# Substitutions in a nanobody designed against ribosomal protein uS8

The target is bacterial small ribosomal subunit protein uS8.

Target sequence: MTDPISDMLTQIRNGLSAKKGELSLRHSILKENLARVLEHEGWIKKVEVTGEGIEKSLRLELSYTPTGIPSITGIKRVSKPGQRIYARVTEIPRMRLGVGATIISTSRGIMTDKQARREKIGGEVICQIW

Starting nanobody, numbered sequentially along the chain: EVQLVESGGGLVQAGGSLRLSCAASGFTSGHPMTDWYRQAPGKQRVVVASITSAGTTGYSNSVKGRFTISRDNAKNTVYLQMNSLKPEDTAVYYCAALYGGINSEDMTEYWGQGTQVTVSS

This is the structural model for those sequences.
Amino acid sequence: MTDPISDMLTQIRNGLSAKKGELSLRHSILKENLARVLEHEGWIKKVEVTGEGIEKSLRLELSYTPTGIPSITGIKRVSKPGQRIYARVTEIPRMRLGVGATIISTSRGIMTDKQARREKIGGEVICQIW
Amino acid sequence: EVQLVESGGGLVQAGGSLRLSCAASGFTSGHPMTDWYRQAPGKQRVVVASITSAGTTGYSNSVKGRFTISRDNAKNTVYLQMNSLKPEDTAVYYCAALYGGINSEDMTEYWGQGTQVTVSS
């Protein structure tokens, strides 16, 4: 079963566990959009698209605190290919106490639960990150 | 092995202050995102404060403005400064960390054993 989101999240986990500064992934629009949200929210340091055509790569700079703790310490995959989870804006799972983020795929793109509520739009609940 | 150890609980009069500590050991990358929960007698355990590895904080409405969560990464310790304590703050306080794999199916919840806070009127 192909699941590019789980593949990307696994590569991020493995890179953080190995204390890598960056990762290079095969590019896709879906991966890039998710990575841009992570970058904007401070979960990763930087996103760059390199190369062209079928050789496009997505370079992610991983983020750590000054003492070396990864900025991401947990991810919960919510919607899976075998069981997709959709939520109306009022049903979007809130991270406890508003700390961390729930990532939603909507008709207007991938965004956080905070942004989805501001835009009053629901979608597929992709993952939660903290 | 990963361990979380709470300390700093005790008996205090209403209006007083306590500072709880949650010391972590065994995490290869230091103290992860950490929550403080409390469980009052006969009640469900509820989260009152959270802090990320990067220092972003959140509080329940019942403690906002009175409690401050903080972290000292050099000591692998998370603190909960509790001010203006009320009798309803009486509970066992637990620190918890959700750590492990990126996918939720592989994630492990780590809990301390708890520290009693009793606020007398």

All structures and outcomes here come from a structure prediction model, and none has been tested experimentally.

## CDR1 and target Arg96

The first variant is Asp35Gly, in the nanobody's CDR1 binding loop, where Asp35 forms a salt bridge with target Arg96. The substitution is predicted to be damaging, so the starting design remains the parent, the best design so far and the basis for the next variant. The model cannot place this variant on the target with confidence, plausibly because glycine leaves the arginine without its charged partner.

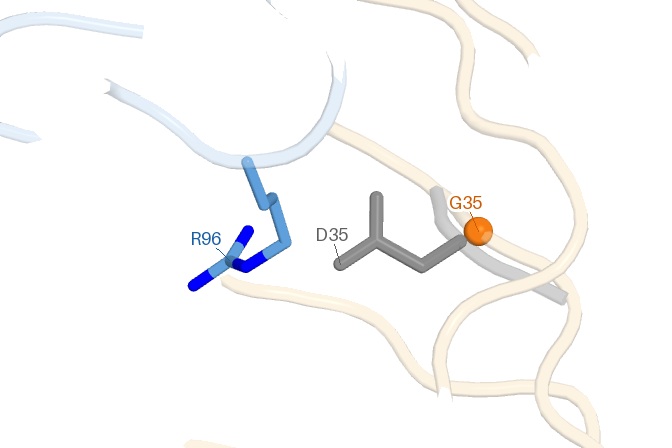
Asp35Gly laid onto the parent's pose beside target Arg96, with the old side chain gray, the new residue orange and target residues blue. The close-ups each come from a single predicted structure, whose polar contacts are dashed; only those that persist from model to model count as bonds in the text.

## The middle of CDR3

Ser104Phe puts an aromatic ring at a position with no consistent target contact. It is predicted to be tolerated, with no clear gain, and is not kept. The phenylalanine rests against target Leu9, Thr10 and Arg13 on a helix and Ile75 on a strand. These contacts do not explain the flat result, but they show that touching more of the target need not improve a design.

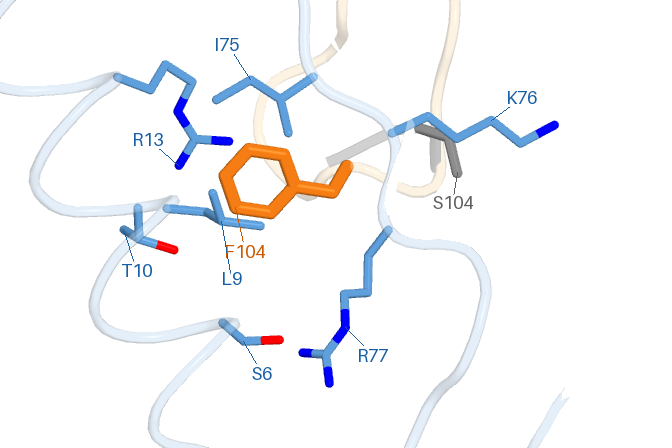
Ser104Phe with nearby target residues, including Leu9, Thr10, Arg13 and Ile75.

## Around the target's Arg96 to Val99 loop

In CDR2, Thr56Asn replaces a threonine that only grazes target Val99. Predicted binding is essentially unchanged, and the parent stays. Asparagine grazes the same valine, so one short polar side chain seems to do as little here as the other.

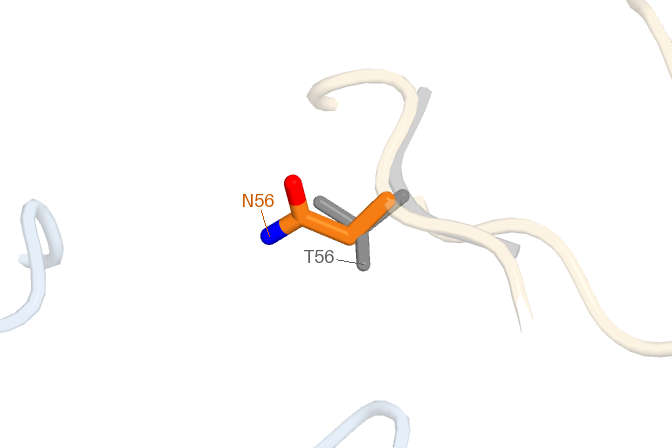
Thr56Asn, with no target residue close enough to be drawn.

Gly58Pro alters a CDR2 residue in faint contact with target Leu97 and Val99. This variant is predicted to bind more weakly and is set aside. No reliable pose emerges. Proline restricts the backbone and lacks an amide hydrogen, so it may distort this stretch of the nanobody.

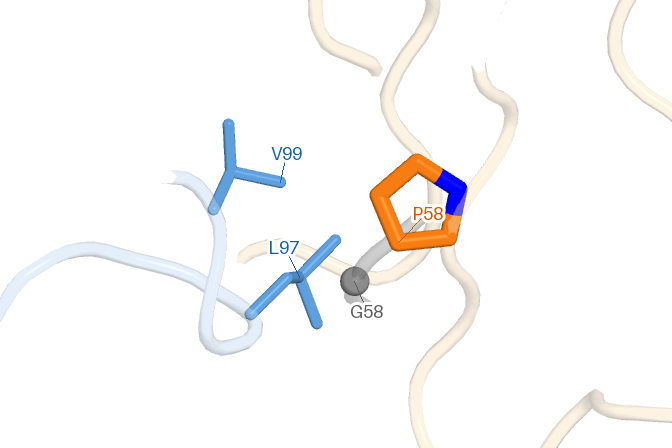
Gly58Pro beside target Leu97 and Val99.

Also in CDR2, Ser50 brushes target Arg96, Leu97 and Val99, and Ser50Trp gives it a much larger side chain. The change is predicted to be severely damaging, so serine stays. The model finds no convincing arrangement of the complex, perhaps because the space against this target loop cannot hold an indole ring.

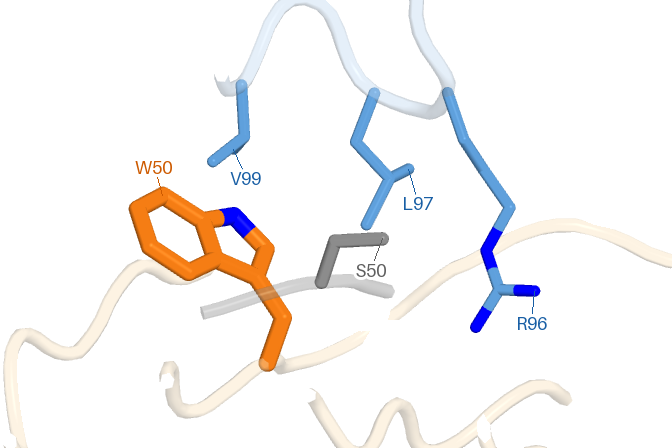
Ser50Trp with target Arg96, Leu97 and Val99.

Asp35Tyr returns to the CDR1 salt bridge with target Arg96, this time with an aromatic residue. Weaker binding is predicted, and the variant is dropped. Its pose is again uncertain. Since both tiny glycine and bulky tyrosine fall short of aspartate, the likely requirement is the negative charge that neither supplies.

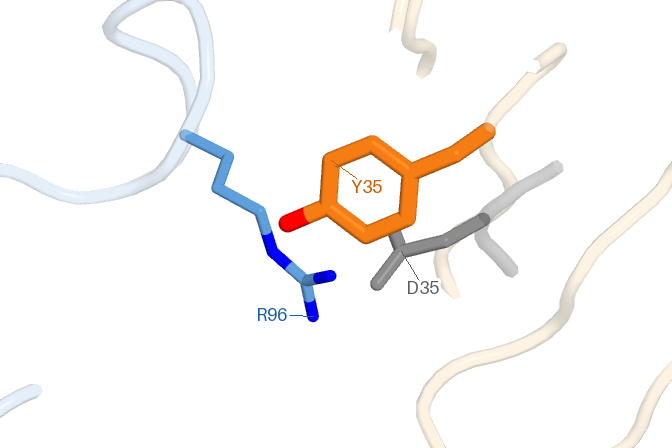
Asp35Tyr next to target Arg96.

Thr56Arg brings a long, positively charged side chain to the CDR2 position that grazes target Val99. It is predicted to be advantageous, and this variant becomes the parent. Arg56 lies against target Trp43 and donates a hydrogen bond to the backbone of target Val99, although nanobody Leu98 loses its backbone hydrogen bond to target Trp130. Reach probably matters: arginine can lay its flat end against a ring that threonine and asparagine are too short to meet.

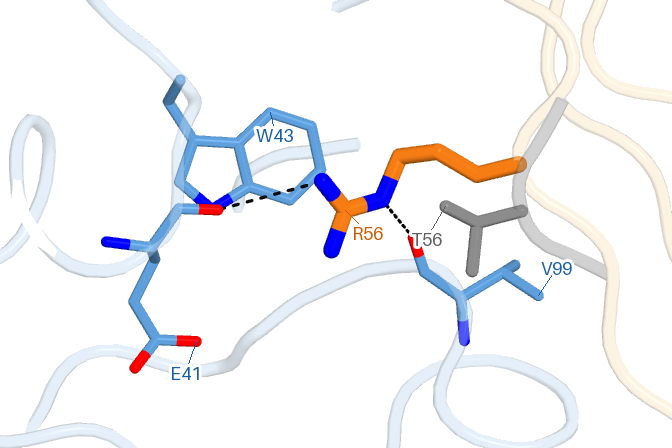
Thr56Arg with target Glu41, Trp43 and Val99.

## CDR1 and CDR3 around target Thr73

His31Ile swaps a CDR1 histidine that lightly touches target Thr73 for a branched hydrophobic residue. The variant is predicted to bind more tightly and takes over as the parent.

Ile31 itself only brushes target Ile69, but the nanobody shifts. Compared with the previous parent, its Pro32 gains packing against target Thr73, and its Met33 gains a backbone hydrogen bond to that threonine. Nanobody Ser53 leaves Thr73 and hydrogen bonds to the backbone of target Pro70. The benefit therefore looks indirect, arising from how the neighbors settle.

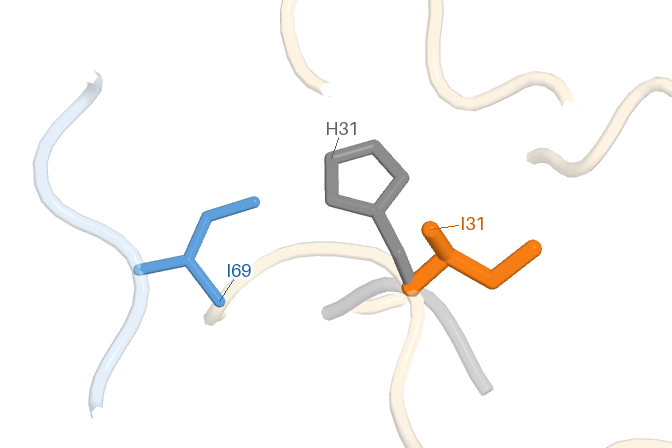
His31Ile beside target Ile69.

In CDR3, Gly100Pro changes a residue that skims target Arg13, Thr73, Gly74, Ile75 and Trp130. The substitution is predicted to be damaging and is not carried forward. Pro100 holds no lasting contact, and the pose moves. Nanobody Ser53 now meets target Thr73 and nanobody Leu98 meets target Arg96, but the Pro32, Met33 and Ser53 interactions just described are lost. Glycine's small size and flexibility may be what lets the loop approach the target strand.

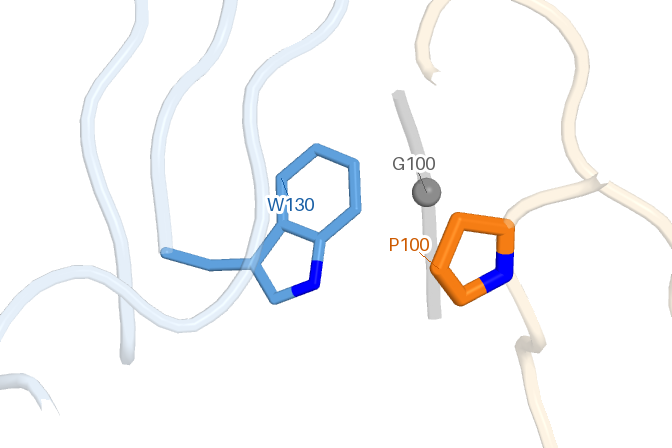
Gly100Pro near target Trp130.

Asn103Gly removes a CDR3 side chain that has marginal contact with target Lys80. The model predicts that this is tolerated without benefit, so the parent is unchanged. Glycine makes no stable contact, suggesting that the touch on the lysine contributes little in this parent.

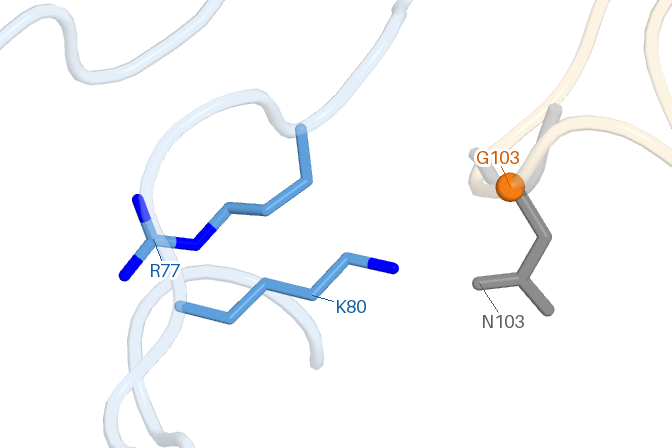
Asn103Gly with target Arg77 and Lys80.

Pro32Ala replaces the CDR1 ring that sits against target Thr73. Predicted binding stays about level, and proline is retained. Alanine only grazes target Thr73 and Trp130. The nanobody shifts, losing the Met33 and Ser53 hydrogen bonds and Ser50's contact with target Val99. New packing may compensate: nanobody Met33, Val47 and Ala54 meet target Val99, Arg96 and Ser71, respectively.

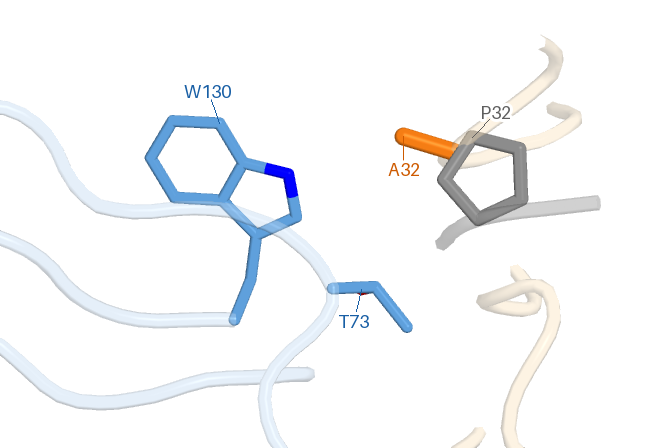
Pro32Ala beside target Thr73 and Trp130.

## CDR3 at target Lys76 and Trp130

Met107Pro changes a flexible CDR3 side chain that, in this parent, rests on target Lys76 and Trp130. This variant is predicted to bind much more tightly and is the new parent.

Pro107 keeps both contacts, and the differences appear elsewhere. Nanobody Gly100 now forms backbone-to-backbone hydrogen bonds with target Thr73 and Ile75, and nanobody Asn103 hydrogen bonds to target Thr10. In exchange, nanobody Tyr37 loses a hydrogen bond to target Arg96, and nanobody Ile102 gives up packing with target Ile75 and a backbone hydrogen bond with target Arg77. Proline probably holds CDR3 in a shape that pairs with the target strand.

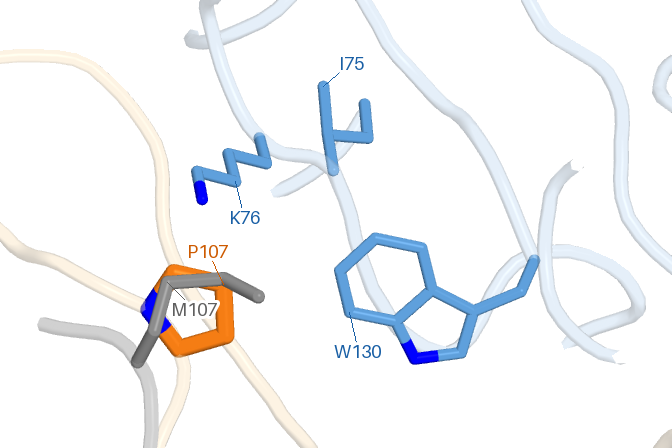
Met107Pro with target Ile75, Lys76 and Trp130.

## CDR2 near target Leu97

Tyr59Arg exchanges an aromatic residue for a charged one at a position that just reaches target Leu97. It is predicted to be neutral and is not adopted. Arginine touches the leucine just as lightly, and nanobody Tyr37 regains its hydrogen bond to target Arg96. Position 59 seems too peripheral for this exchange to matter.

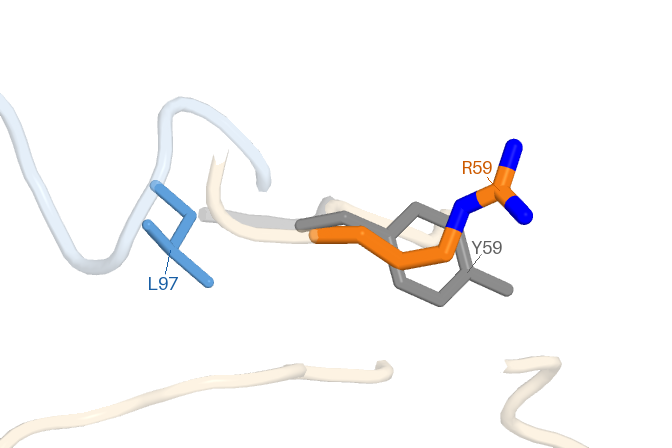
Tyr59Arg beside target Leu97.

## The side chains against target Thr73

Pro32Val puts a branched side chain in place of the CDR1 proline resting on target Thr73. Much weaker binding is predicted, and the parent stands. Valine only skims target Thr73 and Trp130, and the pose shifts, bringing nanobody Ile102 against target Leu16, Ser17 and Ile72.

The nanobody loses the same Met33, Ser50 and Ser53 contacts as with the tolerated alanine, so those losses alone cannot explain the result. Valine's branching may prevent the compensating fit that alanine allows, though the parent now also carries Pro107.

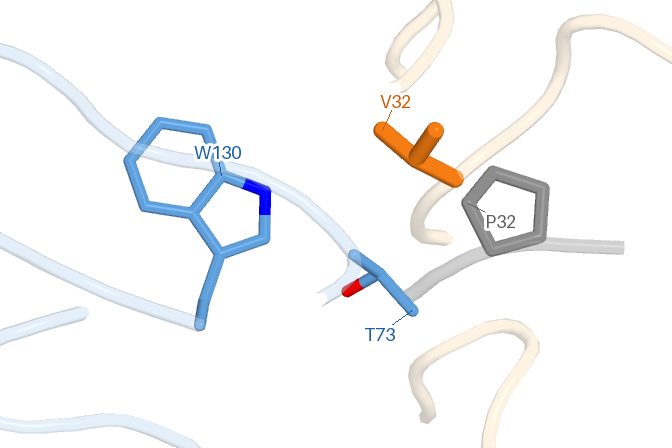
Pro32Val with target Thr73 and Trp130.

Tyr99Arg replaces a CDR3 ring that also leans on target Thr73. The substitution is predicted to be highly damaging and is discarded. Arg99 finds no steady partner, and the nanobody moves. Its Pro32 and Met33 lose their interactions with target Thr73, and its Asp35 no longer packs against target Arg96.

New contacts from nanobody Tyr37, Ser53 and Arg56 to target Arg96, Thr73 and Gly42, respectively, apparently do not make up the difference. The tyrosine likely braces the interface in a way that a flexible, charged chain cannot.

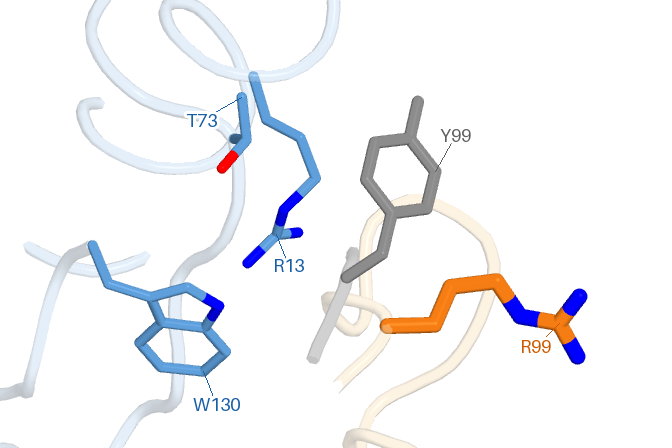
Tyr99Arg with target Arg13, Thr73 and Trp130.

## The whole interface

The best design is His31Ile+Thr56Arg+Met107Pro. It is predicted to bind much more tightly than the starting nanobody, and its interface is modelled with confidence.

Its sequence: EVQLVESGGGLVQAGGSLRLSCAASGFTSGIPMTDWYRQAPGKQRVVVASITSAGRTGYSNSVKGRFTISRDNAKNTVYLQMNSLKPEDTAVYYCAALYGGINSEDPTEYWGQGTQVTVSS

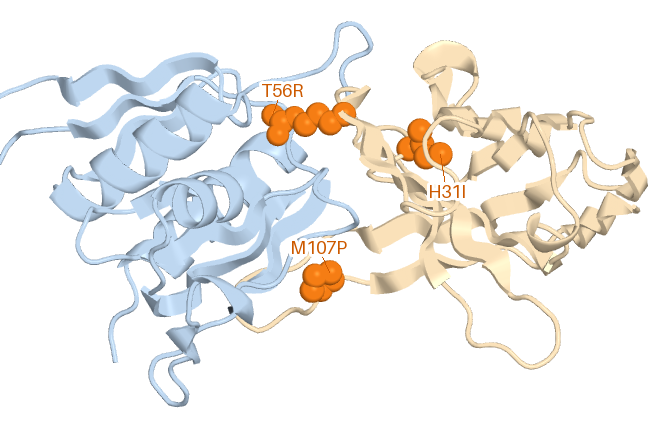
The final complex, with uS8 pale blue, the nanobody pale orange and the side chains of His31Ile+Thr56Arg+Met107Pro as orange spheres.

The predictions favor a binder that fits closely along the target strand from Thr73 to Ile75. On the nanobody, that means glycine at 100 for backbone pairing, proline at 32 and tyrosine at 99 against target Thr73, and a backbone hydrogen bond from Met33. Isoleucine at 31 and proline at 107 appear to help by positioning other residues.

Around this core, the predictions favor a negative charge at nanobody position 35 for target Arg96. They also favor a long arginine at 56, which in the final complex meets target Trp43 and the backbone of target Glu41. Hydrophobic side chains fill out the fit: nanobody Met33, Leu98 and Pro107 cover target Trp130, while nanobody Ile102 lies on the helix at target Leu9, Thr10 and Arg13.

The changes to avoid, according to the predictions, are removing the charge at nanobody position 35, adding great bulk at 50, and placing valine at 32, arginine at 99 or proline at 58 or 100.